# Nanobody design against bacterial CutA

The target is the bacterial divalent-cation tolerance protein CutA: MTDKVVVFVTCGSASEAGRIARALVEERLAACVSISSSIRSVYRWGGKLCDDREVLLVIKTSRDLFDRVRRAVERMHSYQVPEVICLPVIDGAPNYLNWLAGELGGAAGPVTAPRKPRAGSTRRKK

The starting binder is a nanobody (VHH): EVQLVESGGGLVQAGGSLRLFCAASGFTVSTYTMAWLRQAPGKRREWVALINKYGYRDYADSVKDRFTISRDNAKNTVSLQMNSLKPEDTAIYFCARPEYKHHYLWGQGTQVTVSS

The predicted pose of the binder on its target:
């Protein structure tokens, strides 16, 4: 059994997704954040069917870091109600899981050379 | 009963400054993400700045270091200080409250015109 989890987050733009992903990895809250190309999200809002383009973040982290990941995403996200959902990893390749564990938490590595600028803003559609 | 009313727009010379205000009623701005967007003639509405309920601020690259979003919780307002204005900043500026994903509650907008 592994304590690793995958967290899904959707963003309204690639630049937002990149900012969040970079911050999570630099803070060692995630070992890796995979950023999709454009995805379609189909949903209802106000009685209407909506079909939007979004970007998906696939965040690899540990269960004990989830609340910190969630709070960090919520602090940086443009949506009023961001999608942040956590899925357990039931099994994984041992070498990958070991690498993942080594990249999380603490001040173990010098990944934090110049502080990630939270002010690195990008334009947002709509 | 939720309303957003922008003010402070006008004509200004290039290089000048202008401050926009957004008065909110029916809700408390400090508990929401609030945003400024703009629409230039013939262009799509584009995002300019946001401030979320945690105080995180973000800006479009084209306005970074020139514009500052702020809120005044006592007056229940959001403002946009615009410095070093350029003709390409000419647009209708909208205060907005994100609802869900890309859905916004909008104000009526205020015109900003920057002349050379």
């Amino acid at each position: 059994m592994t304590d690793k989890v995958v967290v899904f987050v959707t963003c309204g733009s690639a630049s937002e997704a990149g900012r969040i992903a970079r911050a999570l990895v630099e803070e060692r809250l995630a070992a890796c954040v995979s950023i999709s190309s454009s995805i379609r999200s189909v949903y209802r809002w106000g009685g209407k069917l909506c079909d939007d383009r979004e970007v998906l973040l696939v965040i690899k982290t540990s269960r004990d870091l989830f609340d910190r990941v969630r709070r960090a995403v919520e602090r940086m996200h443009s949506y009023q109600v961001p999608e942040v959902i956590c899925l357990p990893v039931i099994d994984g390749a041992p070498n990958y899981l070991n690498w993942l564990a080594g990249e999380l938490g603490g001040a173990a590595g010098p990944v934090t050379a110049p502080r990630k600028p939270r002010a690195g803003s990008t334009r947002r559609k709509k | 009963e939720v309303q957003l009313v922008e003010s402070g727009g006008g004509l200004v010379q290039a290089g000048g400054s202008l401050r926009l205000f957004c008065a909110a009623s029916g809700f408390t701005v400090s508990t929401y993400t609030m945003a400024w967007l703009r629409q230039a003639p013939g262009k799509r509405r584009e995002w300019v700045a946001l401030i979320n309920k945690y105080g995180y601020r973000d800006y479009a690259d084209s306005v970074k270091d020139r514009f500052t979003i702020s809120r005044d919780n006592a007056k229940n307002t959001v403002s946009l200080q615009m410095n070093s204005l350029k003709p390409e900043d000419t647009a209708i500026y909208f205060c907005a409250r994100p609802e869900y994903k890309h859905h916004y509650l909008w104000g009526q907008g205020t015109q900003v015109t920057v002349s050379s």

The nanobody's three binding loops, CDR1 to CDR3, share the site. CDR1 meets target Q80, CDR2 covers helical residues R19 and E74 to M76 along with loop residue S78, and CDR3 reaches strand residues Y43, W45 and E54 and loop residue Y79. Numbering is sequential along each chain, without an antibody scheme.

All structures and binding effects here are model predictions, and experiments might show something different. Each mutant is made from and compared with the template, the best design so far.

## CDR2 and the aromatic residues of CDR3

The first substitution is L to F at position 50 in CDR2, where the leucine rests against target S78. Predicted binding is stronger, and this mutant becomes the template. F50 touches both H77 and S78 of the target, and binder D58 packs against its salt-bridge partner, target R19. The larger ring probably fills space that leucine leaves open.

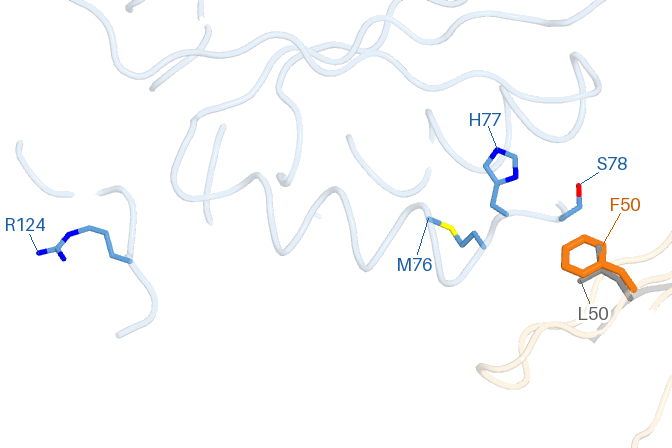
L to F at position 50 near target M76, H77 and S78, with the old side chain gray, the new one orange and target residues blue. Each close-up shows one of several predicted models, with close polar atoms joined by dashes; only those that persist from model to model count as bonds in the text.

Binder Y54 lies against target E74 and R75. With Y to F at position 54, predicted binding is about the same, and the template stays. Phenylalanine keeps both contacts, so the hydroxyl appears dispensable.

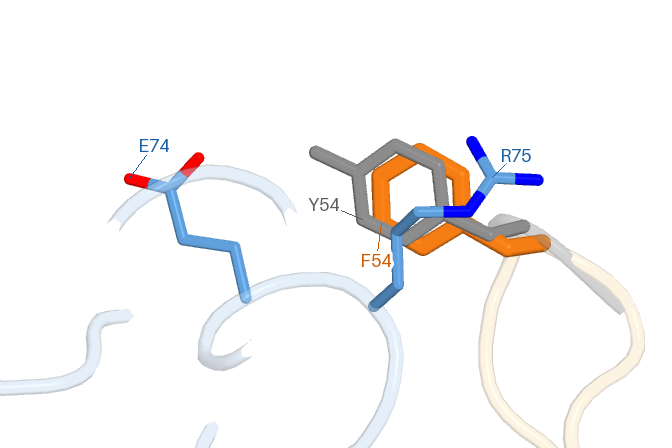
Y to F at position 54, beside target E74 and R75.

Another mutant pairs Y to F at position 54 with H to D at position 103, where the CDR3 histidine packs on target Y43 and W45 and hydrogen-bonds to Y43. It is predicted to bind far worse. D103 touches and hydrogen-bonds to W45 but loses Y43. Since F54 alone is neutral, aspartate is the likely cause, perhaps because a short, charged side chain suits this aromatic surface poorly.

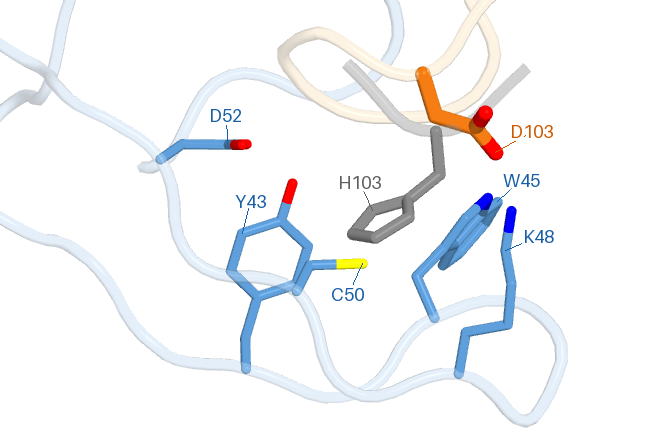
H to D at position 103, with target Y43, W45, K48, C50 and D52.

F to A at position 50 comes together with Y to F at position 100. In the template, F50 covers target H77 and S78, while Y100 contacts target Y43, W45 and V81. The result is a large predicted loss. A50 has no stable contact, F100 keeps its partners, and binder H103 picks up target C50. The space left at position 50 is a plausible cause, but the missing hydroxyl at 100 could also matter.

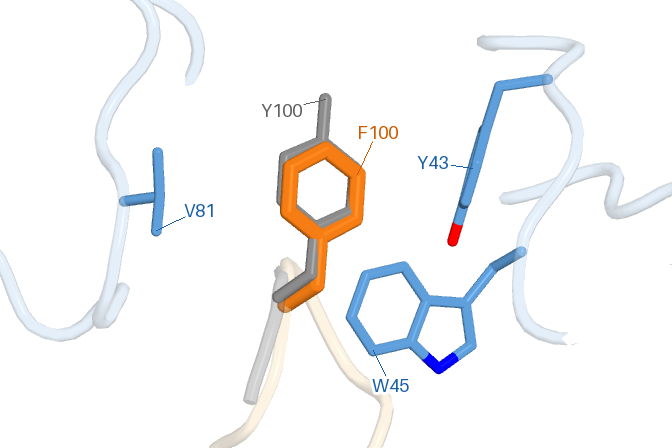
Y to F at position 100, among target Y43, W45 and V81.

Y to L at position 54 replaces the ring lying on target E74 and R75 with a branched side chain. This mutant is expected to be a weaker binder. L54 reaches only R75, and binder Y56 loses its own contact with that arginine. A flat ring seems to span this part of the helix better.

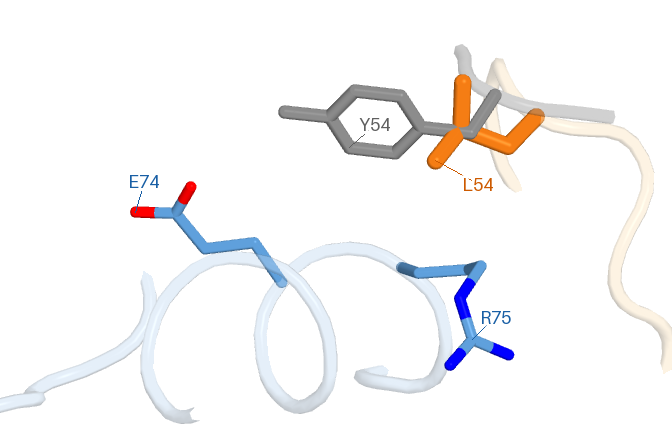
Y to L at position 54, next to target E74 and R75.

## CDR3 and the neighboring CDR1

Y to F at position 54, on target E74 and R75, is now combined with H to K at position 102, where histidine only grazes target D52 and Y79. The pair gives a predicted gain, and both substitutions enter the template. F54 keeps the same contacts, while K102 packs on target G12 and Y79 and hydrogen-bonds to the backbone of target R53. With F54 neutral alone, the gain probably comes from position 102, where histidine may be an awkward fit.

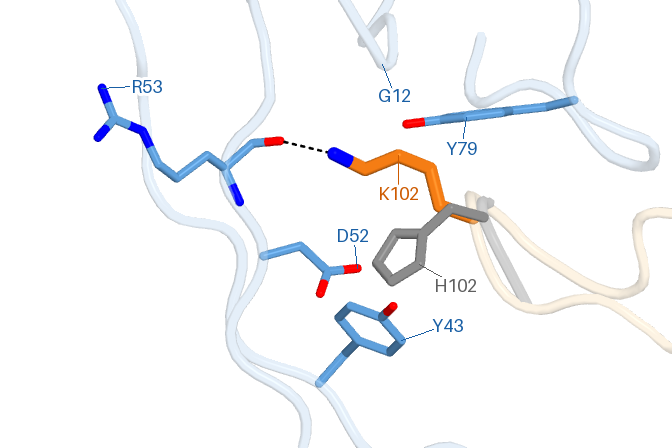
H to K at position 102, with target G12, D52, R53 and Y79.

Binder P98 makes a backbone hydrogen bond to target Q80. The mutant with P to G at position 98 is predicted to bind better and takes over as the template. G98 itself hardly contacts Q80, and binder Y56 leaves target R75, but CDR1 gains ground. Its T31 forms a backbone hydrogen bond to Q80, and its T33 packs on target S78 and hydrogen-bonds to that residue's backbone. Removing the proline ring may let CDR1 settle closer.

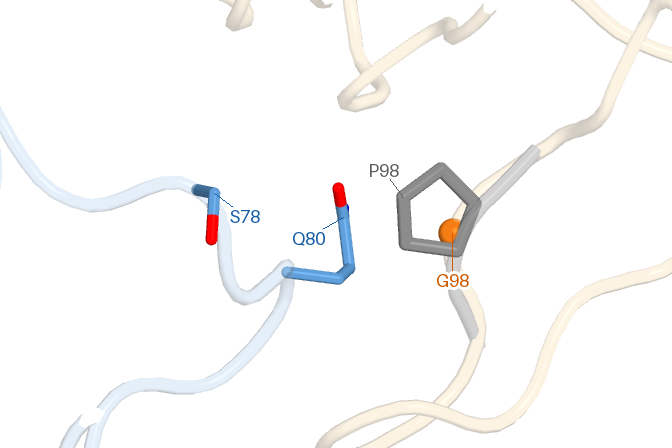
P to G at position 98, near target S78 and Q80.

Next come T to S at position 33 and H to V at position 103. T33 engages target S78 and Q80, and H103 sits on target Y43 and W45, with a hydrogen bond to Y43. Predicted binding is essentially unchanged, so neither is kept. S33 retains the hydrogen bonds but not the packing on S78, V103 retains the packing but not the hydrogen bond, and binder K101 gains a hydrogen bond to target T10. Unless these effects offset each other, covering the two rings may matter more at 103 than bonding to Y43.

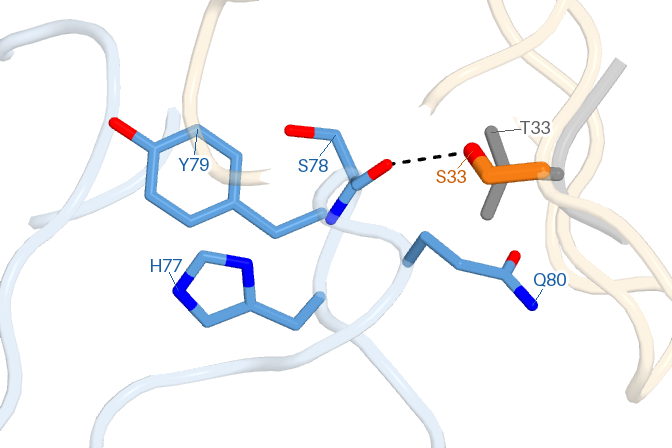
T to S at position 33, beside target H77, S78, Y79 and Q80.

E to W at position 99 replaces a glutamate that leans on target W45. Predicted binding is weaker. W99 still touches only W45, and binder T33 loses its packing on target S78. The bulky indole finds no new partner and may disturb the fit of CDR1.

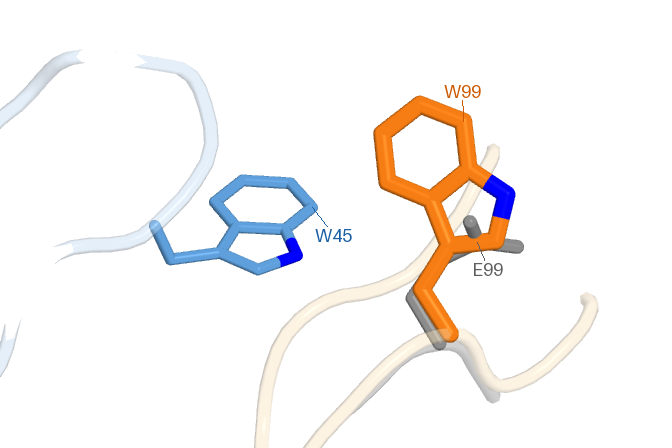
E to W at position 99, against target W45.

## Around target Q80 and Y79

Binder Y32 in CDR1 packs against target Q80. Y to R at position 32 leaves predicted binding about level and is not adopted. Arginine makes the same contact, and its charge finds no partner on the target.

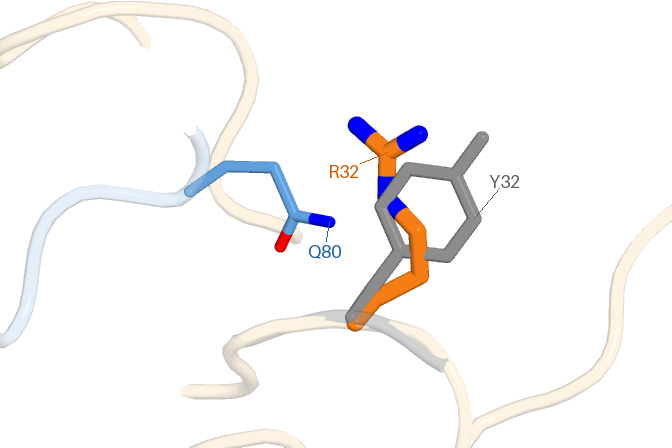
Y to R at position 32, beside target Q80.

Y to W at position 32 puts a larger ring in place of the same tyrosine on Q80. The mutant is comparable by the score, and the template stands. W32 also packs on Q80, while binder Y56 regains target R75. This position appears to accept quite different large side chains.

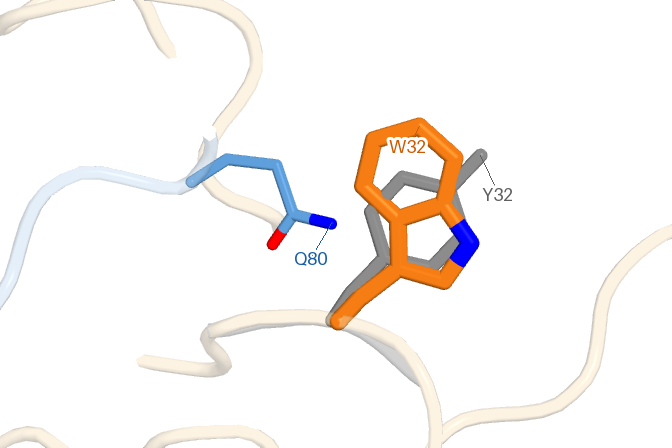
Y to W at position 32, beside target Q80.

K to T at position 102 shortens the residue that touches target G12 and Y79 and bonds to the R53 backbone. There is no clear predicted change, and lysine stays. T102 keeps only Y79, which suggests that lysine's other contacts are not essential.

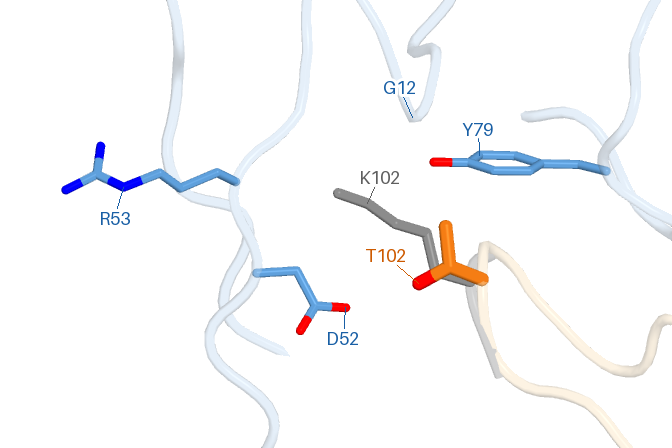
K to T at position 102, with target G12, D52, R53 and Y79.

F to Y at position 54 restores the hydroxyl on the ring at target E74 and R75, while G to L at position 98 adds a side chain where glycine just brushes target Q80. This mutant is inferior by the score. Y54 makes the usual contacts, and L98 packs on target S78. Tyrosine and phenylalanine were equivalent in an earlier template, so leucine is the likelier cause, perhaps through crowding or reduced backbone freedom.

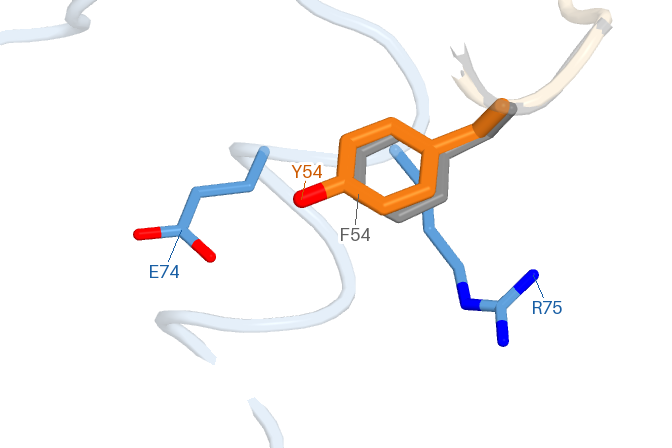
F to Y at position 54, beside target E74 and R75.

K to M at position 102 removes the charge from the side chain contacting target G12, R53 and Y79. The mutant is expected to bind about as well as the template, which is retained. M102 packs on target G12, D52 and Y79 without the hydrogen bond. Lysine, threonine and methionine all pack on Y79, so that contact may explain their advantage over histidine.

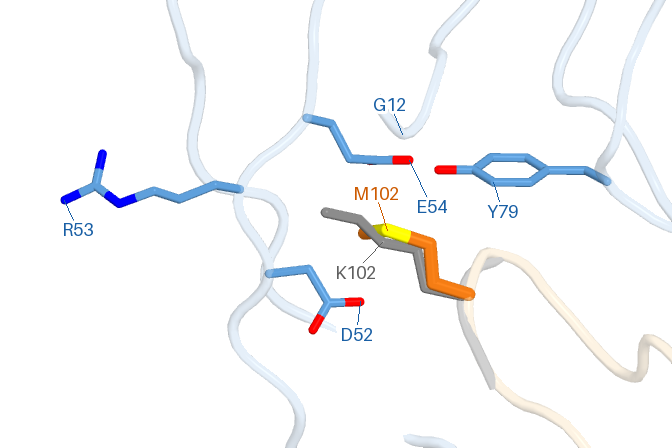
K to M at position 102, with target G12, D52, R53, E54 and Y79.

## The R19 surface and the acidic patch

F to M at position 50 is paired with N to R at position 52. F50 lies on target H77 and S78, and N52 hydrogen-bonds to the backbone of target R75 and H77. Predicted binding is much weaker. M50 touches only S78. R52 packs on target M76 and bonds to the M76 and H77 backbone, but brings its positive charge close to target R19. Binder Y56 loses R19, and binder T33 stops packing on S78. Repulsion and poorer packing may both contribute, and this mutant cannot separate them.

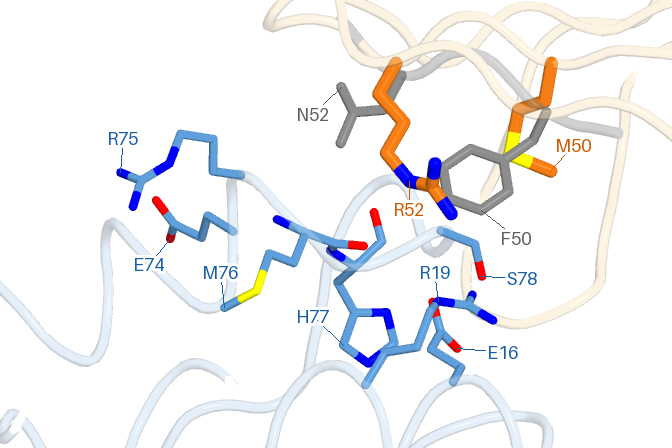
N to R at position 52 and F to M at position 50, with target R19 and E74 to S78.

Y to N at position 56 accompanies E to F at position 99. Y56 packs on target R19 and M76 and hydrogen-bonds to R19, while E99 rests on target W45. The mutant is expected to be a far weaker binder. N56 makes only a hydrogen bond to the backbone of target R75, and F99 stays on W45. Losing the tyrosine's contacts is probably costly, but tryptophan at 99 was also unfavorable, so either substitution could be responsible.

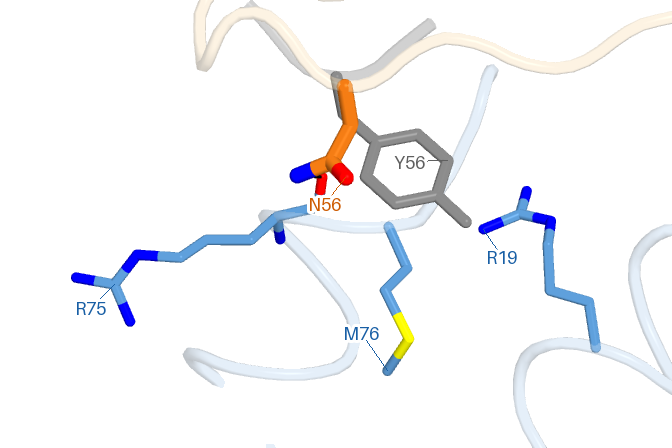
Y to N at position 56, near target R19, R75 and M76.

Binder K101 packs on target Y43, E54 and Y79 and forms salt bridges with target E54 and E83. Y to replace it, K to Y at position 101, brings a large predicted loss. Y101 keeps the aromatic contacts and hydrogen-bonds to E54, but both salt bridges disappear. Binder Y100 loses target Y43, and binder Y56 trades target R19 for R75. A neutral ring apparently cannot replace a positive charge between these glutamates.

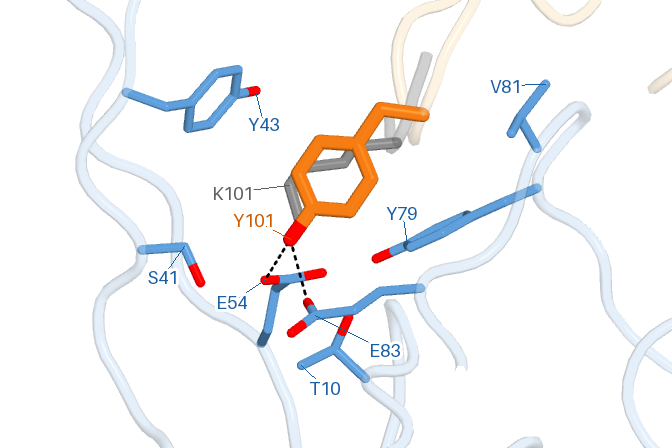
K to Y at position 101, with target Y43, E54, Y79 and E83.

## What the site favors

The best design carries F50, F54, G98 and K102. It is predicted to bind far better than the starting nanobody, with a confidently modelled interface.

Its sequence is: EVQLVESGGGLVQAGGSLRLFCAASGFTVSTYTMAWLRQAPGKRREWVAFINKFGYRDYADSVKDRFTISRDNAKNTVSLQMNSLKPEDTAIYFCARGEYKKHYLWGQGTQVTVSS

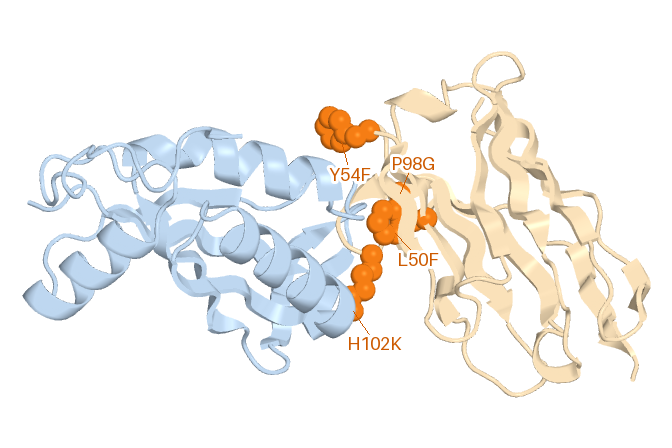
The final complex, with the target pale blue, the binder pale orange and the side chains that differ from the start as orange spheres.

In CDR3, the predictions favor lysine at 101, reaching past target Y43 and Y79 to E54 and E83, and glycine at 98, which seems to let CDR1 hydrogen-bond to target S78 and Q80. Binder Y100 and H103 cover target Y43 and W45, with valine apparently tolerated at 103. Position 102 accepts lysine, threonine or methionine against target Y79, and position 32 in CDR1 accepts tyrosine, arginine or tryptophan against target Q80.

In CDR2, they favor phenylalanine at 50 on target H77 and S78, and phenylalanine or tyrosine at 54 on target E74 and R75. Binder N52, Y56 and D58 are worth keeping for their contacts with the target backbone and R19, although none is tested alone.

The predictions argue against tyrosine at 101, tryptophan at 99 and leucine at 54. Evidence from paired substitutions also points away from aspartate at 103 and leucine at 98 and, less firmly, from alanine at 50 and a positive charge at 52 near target R19.